# Designing a minibinder against phosphoribosyl-AMP cyclohydrolase

The target is a bacterial phosphoribosyl-AMP cyclohydrolase, an enzyme of histidine biosynthesis.

Target sequence: MSDAANDTKVRFDPERLTFNEAGLVPAIAQDAETSEVLMLAWMNAESIARTLRTGRVTYWSRSRQAFWVKGETSGHVQELVDLRIDCDRDCLLVLLRQTGPACHTGRRSCFYTGVRDGHEQELMTPQD

Starting binder, 73 residues long: NMKIKIAKILKKILAKIMDKLMARSQKLEQKISKLKKGSKDYKKYMKKYKKNVKIHLTLFKIWMDIRAWLASQ

Modelled complex:
């Protein structure tokens, strides 16, 4: 039985994404197992290629103007599970396996502050 | 079959070349990080870095195509 549908797949080309004027797209980091959104960071075409080649999520740091392999120093690495492109091709969803906390504050997620009833509320504390 | 064997060999060769390009890019990044932005040396090494990245992205697209073709076999 032939699987002819696979012969027409569109090839991925990171340069066909809609980058901003700085050559960047936002990347939403999500835990592939729990679906928790962990952080938002930025990628250029080279950081995407490095991520796909190595399986280790690599961002571009705007403040340092340098590539950033997540967790390379801390050990809190992000292992790529799946990479998805939004409908406008100007945002990436990075499904990943997160070792330890994702946030530099030691918290599981960088989205640890809620806005509720007119107040800011801390939703989680740093992990050990 | 011979087409699959050739594709696997080519994929391995491309991967080794890309590993070298990524290592060279990392060394260039380290050198650039120590240079004054806008200096002659900064511009010189940034040009080398951008060329190296462009070559890597070109090979990456070819590597991705081979990987996709192999997965469909």
């Amino acid at each position: 039985m032939s699987d002819a549908a696979n012969d027409t797949k569109v090839r991925f080309d990171p340069e066909r994404l809609t980058f901003n004027e700085a050559g960047l797209v936002p990347a939403i980091a999500q835990d592939a197992e729990t679906s928790e959104v962990l952080m938002l960071a930025w990628m250029n075409a080279e950081s995407i290629a490095r991520t796909l080649r190595t399986g280790r999520v690599t961002y571009w740091s705007r403040s340092r103007q340098a590539f950033w392999v997540k967790g390379e120093t801390s050990g809190h690495v992000q292992e790529l599970v799946d990479l998805r492109i939004d409908c406008d091709r100007d945002c990436l969803l990075v499904l990943l396996r997160q070792t330890g906390p994702a946030c530099h504050t030691g918290r599981r997620s960088c989205f640890y502050t809620g806005v509720r009833d007119g107040h800011e509320q801390e939703l989680m504390t740093p992990q050990d | 079959n011979m087409k699959i064997k050739i594709a696997k060999i080519l994929k391995k060769i491309l991967a080794k070349i890309m590993d070298k390009l990524m290592a060279r890019s990392q060394k260039l990044e380290q050198k650039i990080s120590k240079l004054k932005k806008g200096s002659k040396d900064y511009k010189k090494y940034m040009k080398k870095y951008k060329k190296n990245v462009k070559i890597h992205l070109t090979l990456f697209k070819i590597w991705m195509d081979i990987r996709a073709w192999l997965a469909s076999q």

The site includes a helical stretch of the target bearing Ala45, Glu46, Ala49, Arg50, Leu52 and Arg53. Nearby lie the target's Arg11, Asp13, Pro14 and Glu15, and strands carrying Trp60, Gln65 and Phe67. The binder meets this surface with two helices.

All structures and effects on binding described here come from a computational model, not from experiments. Each variant is made from the best design so far and compared with it.

## The target helix and neighboring strands

Binder Phe60, in helix 2, rests against target Pro14, Ala49, Leu52 and Arg53. What does Phe60Ile do?

Prediction: The variant is predicted to bind better, and the replacement is kept. Ile60 retains only target Ala49 and Arg53, but binder Met22 gains contact with target Arg53 and Thr54, and binder His56 with target Ala49. The smaller side chain may let its neighbors settle closer.

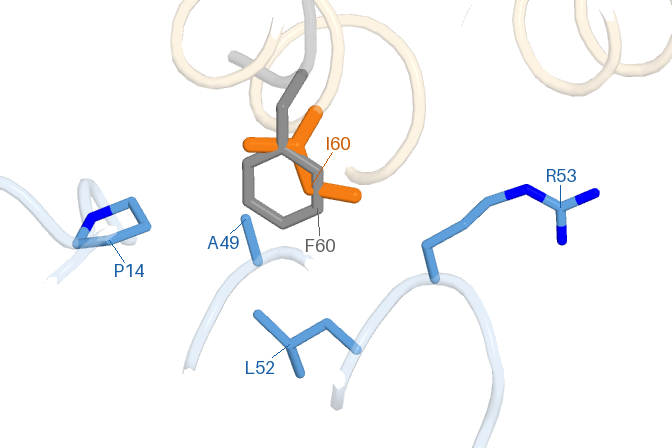
Phe60Ile beside target Pro14, Ala49, Leu52 and Arg53, with the old side chain gray, the new one orange and target residues blue. Each close-up shows one of several predicted models, with close polar atoms joined by dashes; some don't hold up in repeat predictions, and the text doesn't count them.

Binder Glu29, in helix 1, forms a salt bridge with target Arg50 and touches target Phe67. How does Glu29Gln fare?

Prediction: It is expected to enhance affinity greatly and is carried forward. The pose shifts: Gln29 lies against target Trp60, binder Met22 reaches target Glu46 and Phe67, and binder Ser25 hydrogen-bonds to target Glu46. Giving up the salt bridge may free the helix to find a better overall fit.

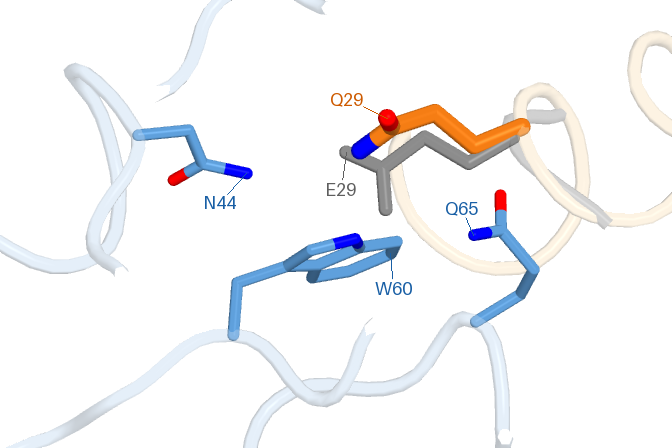
Glu29Gln near target Asn44, Trp60 and Gln65, with the old binder laid onto the new pose.

Binder Ala15, in helix 1, touches target Arg53. What follows from Ala15Asp?

Prediction: Expected affinity is about the same, so alanine stays. Asp15 forms a salt bridge with the arginine, perhaps adding little because binder Asp19 already pairs with it.

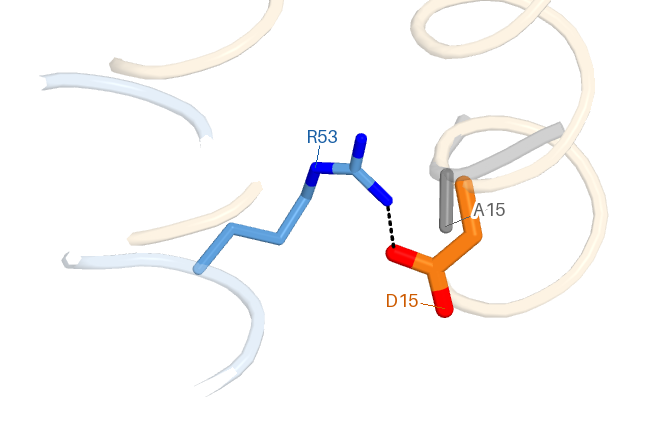
Ala15Asp beside target Arg53.

Binder Ser25, in helix 1, hydrogen-bonds to target Glu46. What happens with Ser25Asn?

Prediction: This variant is predicted to bind worse and is set aside. Asn25 keeps the hydrogen bond and also presses against the glutamate, so the contacts show no obvious loss. The larger amide may simply fit less comfortably.

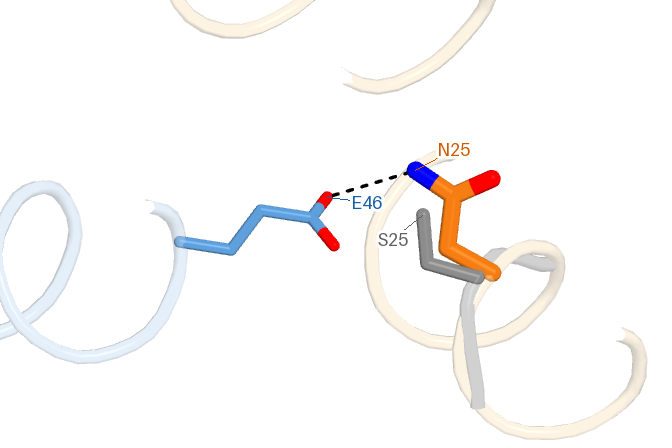
Ser25Asn beside target Glu46.

Binder Ile60 sits against target Ala49 and Arg53. Does Ile60Met change anything?

Prediction: Modelled binding is essentially unchanged, and isoleucine remains. Met60 additionally reaches target Leu52 while binder Met64 loses touch with it, which may amount to an even trade.

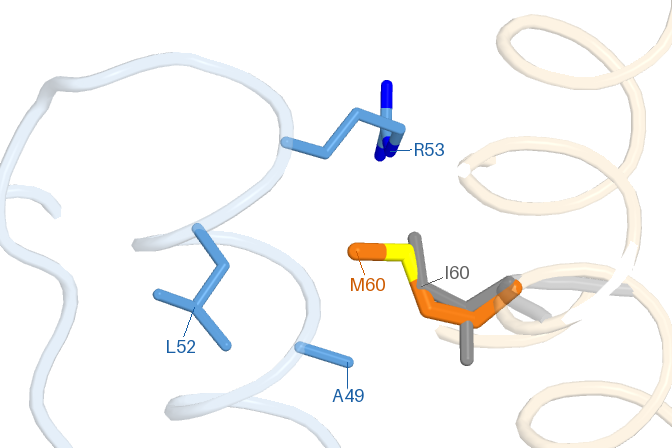
Ile60Met with target Ala49, Leu52 and Arg53.

## The charged side chains of the site

Binder Asp19, in helix 1, forms a salt bridge with target Arg53, and binder Asp65, in helix 2, does so with target Arg11. What is the effect of Asp19Ile/Asp65Thr?

Prediction: The pair is expected to reduce affinity sharply and is dropped. The model cannot place the binder with confidence. Losing the negative charges is a plausible cause, but this variant cannot separate the two positions.

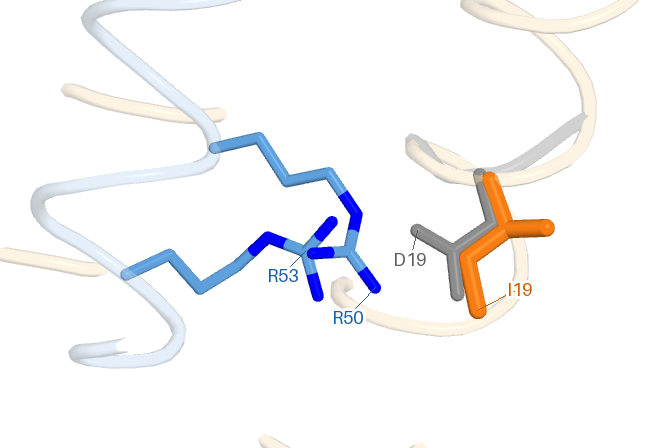
Asp19Ile near target Arg50 and Arg53, with the variant laid onto the earlier pose.

Binder Met18, in helix 1, touches target Arg53, while binder Leu57, in helix 2, touches target Glu15 and Ala45. How does Met18Asp/Leu57His compare?

Prediction: It is predicted to bind far worse, and neither replacement is kept. Asp18 forms a salt bridge with target Arg53, and His57 moves to target Asp13 and Pro14. Meanwhile, binder Asp19 loses its bridge and binder His56 its hydrogen bond to target Glu46. Either new polar group could be upsetting these pairings.

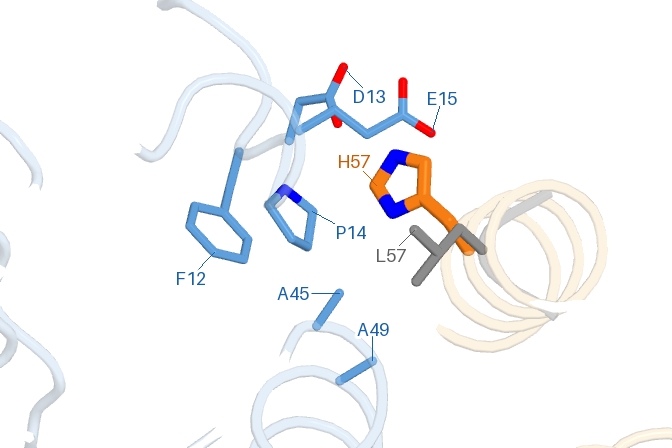
Leu57His among target Phe12, Asp13, Pro14, Glu15, Ala45 and Ala49.

Binder Asp19 pairs with target Arg53. What does Asp19Asn, similar in shape but uncharged, do alone?

Prediction: A large loss of affinity is expected, so aspartate stays. No reliable binding pose emerges. Because the side chain barely changes size, the result points to the charge as the important feature.

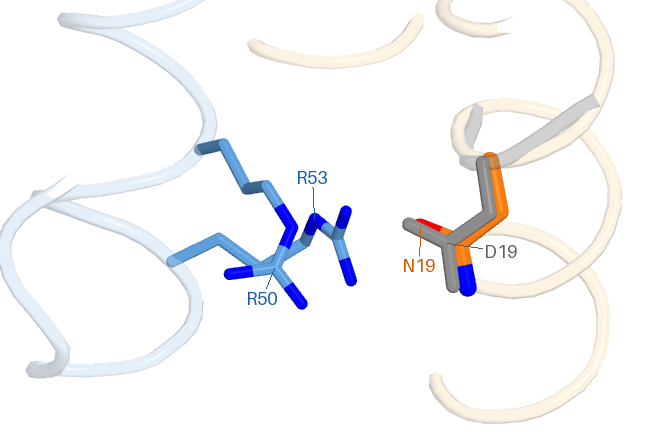
Asp19Asn near target Arg50 and Arg53, with the variant laid onto the earlier pose.

Binder Ser25 hydrogen-bonds to target Glu46, and binder Val53, in helix 2, leans on that same residue. What comes of Ser25Ala/Val53Ala?

Prediction: The variant is predicted to bind much worse and is discarded. Ala25 touches the glutamate without bonding, and Ala53 only grazes it and target Ala45. Binder His56 also loses its hydrogen bond to the glutamate, although binder Tyr49 gains one. Lost bonding, looser packing or both may be responsible.

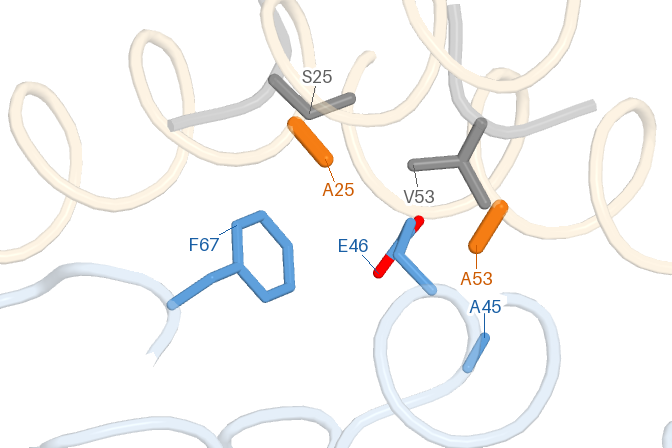
Ser25Ala/Val53Ala with target Ala45, Glu46 and Phe67.

Binder Asp65 forms a salt bridge with Arg11, in a target loop. Does lengthening it through Asp65Glu matter?

Prediction: Computed binding stays about level, and aspartate is retained. Glu65 makes the same bridge, suggesting that the flexible arginine accommodates either length.

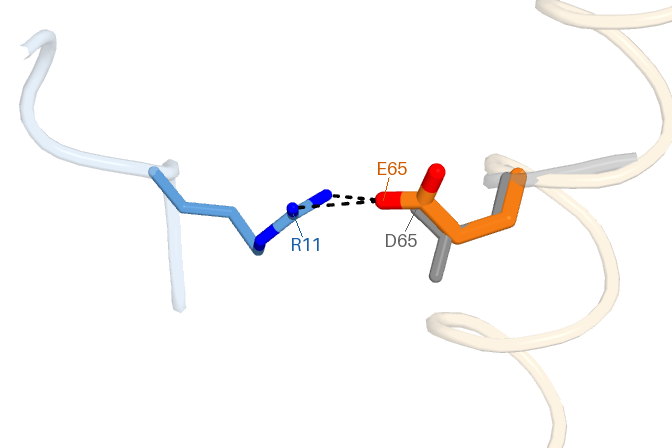
Asp65Glu beside target Arg11.

What if Asp19His puts an imidazole ring where the binder's aspartate pairs with target Arg53?

Prediction: The replacement is expected to reduce affinity severely and is not adopted. The model finds no convincing placement for the binder. Histidine, like asparagine and isoleucine, lacks the negative charge that this position appears to need.

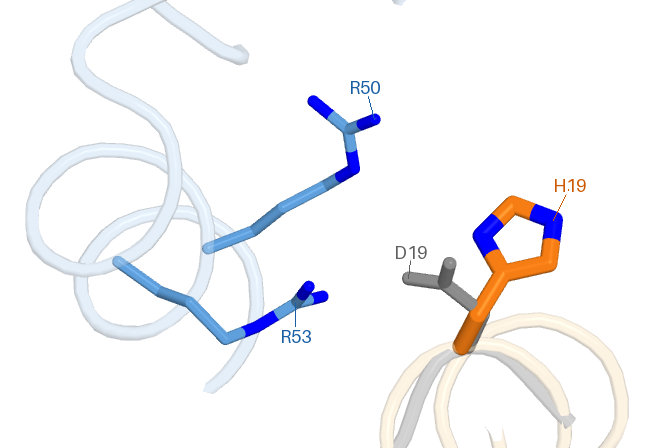
Asp19His near target Arg50 and Arg53, with the variant laid onto the earlier pose.

Binder Ser25 offers a hydrogen bond to target Glu46. How does the branched, nonpolar replacement Ser25Val do?

Prediction: It is predicted to bind far worse, so serine stays. Val25 contacts target Glu46 and Phe67 without the hydrogen bond, and binder Met22 loses both of those neighbors. Taken with the asparagine and alanine variants, this suggests that the position suits a side chain both small and able to donate a hydrogen bond.

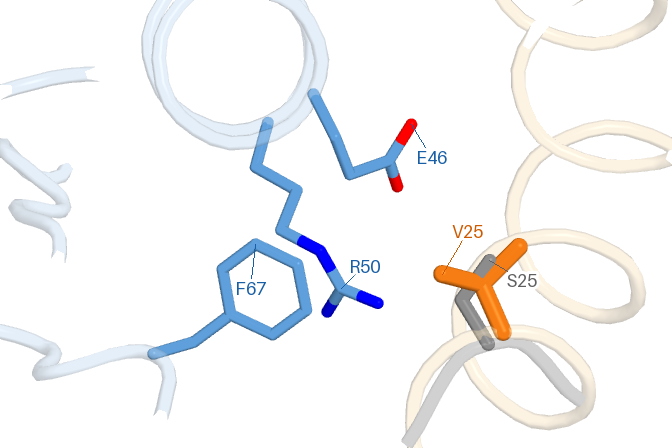
Ser25Val near target Glu46, Arg50 and Phe67, with the old binder laid onto the new pose.

## Where helix 2 meets target Arg53

Binder Trp63 lies against target Arg53. What is the result of Trp63Gln?

Prediction: Expected affinity falls steeply, and the variant is left behind. Gln63 still touches the arginine, and binder Arg67 even gains a hydrogen bond to its backbone, so the contacts alone do not explain the loss. An aromatic ring may provide a cation–π attraction that an amide cannot.

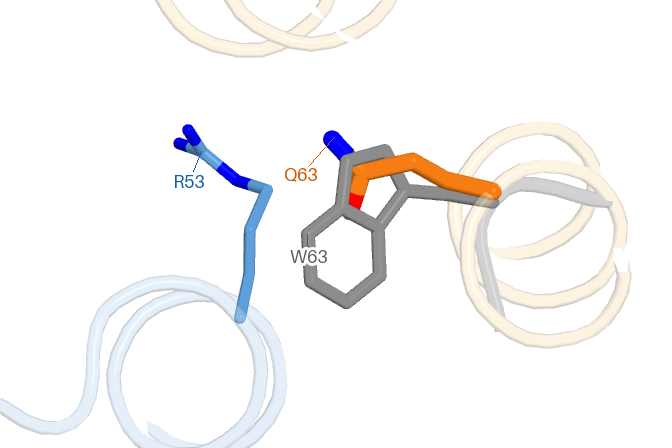
Trp63Gln beside target Arg53.

Binder Ile60 contacts target Ala49 and Arg53, and binder Trp63 shares that arginine. What about Ile60Phe/Trp63Phe?

Prediction: This variant is predicted to bind better and becomes the best design so far. Phe60 covers target Pro14, Ala49 and Leu52, Phe63 stays against target Arg53, and binder Arg67 hydrogen-bonds to the backbone of target Leu52 and Arg53. Neither replacement can take sole credit. Since this reverses Phe60Ile, the preference at binder position 60 may depend on its neighbors and the pose.

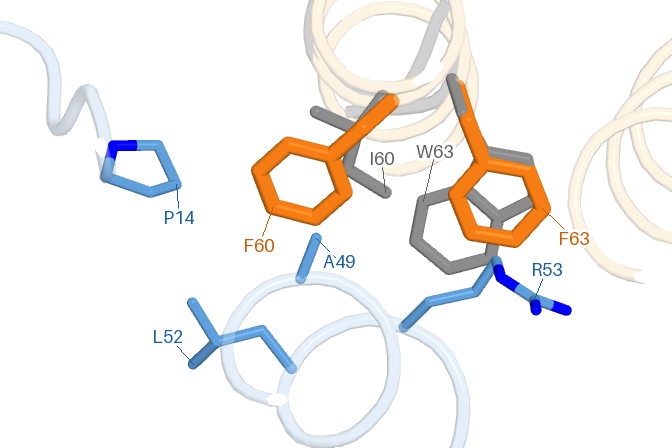
Ile60Phe/Trp63Phe with target Pro14, Ala49, Leu52 and Arg53.

Binder Phe63 now adjoins target Arg53. How does Phe63Ile fare?

Prediction: It is expected to reduce affinity, so phenylalanine is kept. Ile63 still contacts the arginine. With both glutamine and isoleucine falling short of the rings they replace, aromatic character seems to matter beyond hydrophobicity alone.

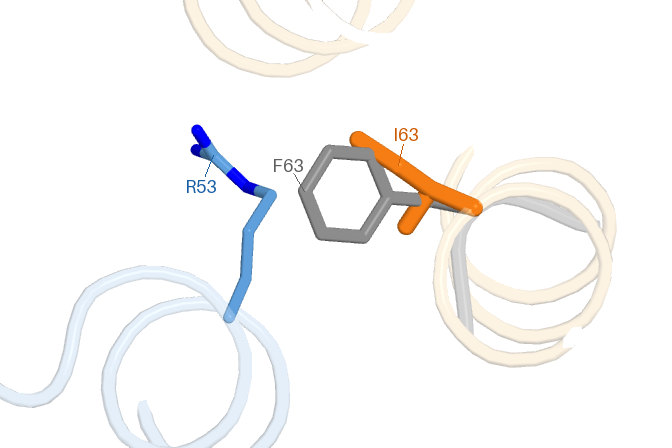
Phe63Ile beside target Arg53.

## The loop at target Arg11

Binder Asp65 is still paired with target Arg11. What happens when Asp65Lys reverses its charge?

Prediction: The variant is predicted to bind about as well and is not taken up. Lys65 rests against the arginine, bringing like charges together. Binder Lys54 loses a salt bridge to target Glu15, and binder Lys61 a backbone hydrogen bond to target Arg11. The contacts do not explain this tolerance, though water may screen the charges.

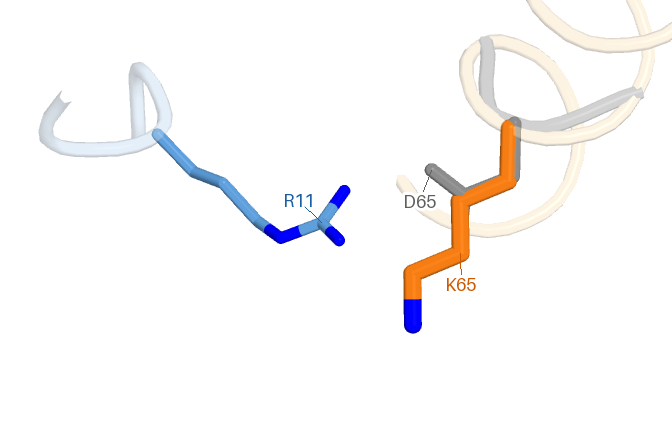
Asp65Lys beside target Arg11.

And what if Asp65Asn makes the binder's partner for target Arg11 neutral?

Prediction: No appreciable change in affinity is expected, and aspartate remains. Asn65 hardly reaches the arginine, which suggests that the salt bridge contributes little. It also makes Asp19Ile the likelier cause of the loss predicted for Asp19Ile/Asp65Thr.

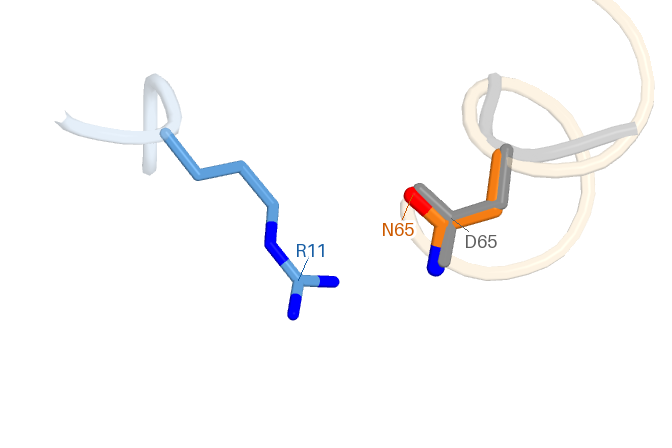
Asp65Asn beside target Arg11.

With Phe60 and Phe63 now in the binder, what does Asp65Glu do at the salt bridge to target Arg11?

Prediction: Modelled binding is again similar, and the best design so far stands. Glu65 keeps the bridge and lies along the arginine, while binder Lys61 loses its backbone hydrogen bond there. Neither length nor charge seems decisive.

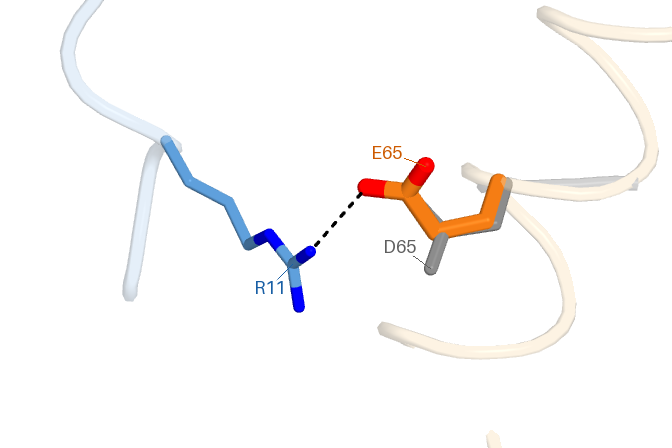
Asp65Glu next to target Arg11.

## Along helix 1

Binder Ala15 only brushes target Arg53, and binder Gln29 rests on target Trp60. What does Ala15Asp/Gln29Tyr bring?

Prediction: Expected affinity is much the same, so neither replacement is carried forward. Asp15 gains a salt bridge and a backbone hydrogen bond with the arginine, and Tyr29 touches target Trp60 and Gln65. Binder Ser33 hydrogen-bonds to target Gln65, but binder Gln26 loses target Trp60. The gains may be redundant or offset by that loss.

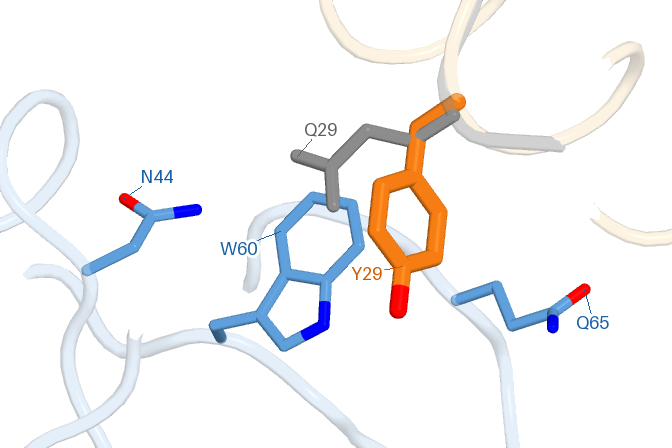
Gln29Tyr with target Asn44, Trp60 and Gln65.

## The whole interface

The best design overall is the Ile60Phe/Trp63Phe variant. It differs from the starting binder only by Glu29Gln/Trp63Phe, yet is predicted to bind far better, with a confidently modelled interface.

Final sequence: NMKIKIAKILKKILAKIMDKLMARSQKLQQKISKLKKGSKDYKKYMKKYKKNVKIHLTLFKIFMDIRAWLASQ

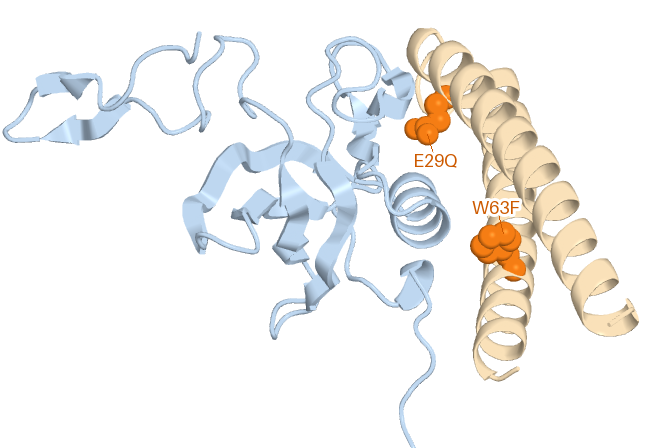
The final complex, with the target pale blue, the binder pale orange and the side chains that differ from the start as orange spheres.

The predictions favor a binder organized around target Arg53 and Glu46. For the arginine, they favor a negative charge at binder position 19 and an aromatic ring at 63, with binder Met18 alongside. For the glutamate, they favor a small hydrogen-bond donor, serine, at binder position 25, accompanied by binder His56 and Val53.

At binder position 29, neutral glutamine facing target Trp60 is preferred to glutamate paired with target Arg50. Binder position 60 accepts several hydrophobic side chains over target Ala49, with phenylalanine in the best combination. Binder position 65 is permissive, and an extra acid at 15 brings no predicted benefit.

The predictions argue against removing the charge of binder Asp19, enlarging Ser25 or making it nonpolar, and giving up the ring at 63. They also disfavor Met18Asp/Leu57His and Ser25Ala/Val53Ala, though only as pairs. Above all, they favor preserving the network around target Arg53 and Glu46 over simply adding salt bridges.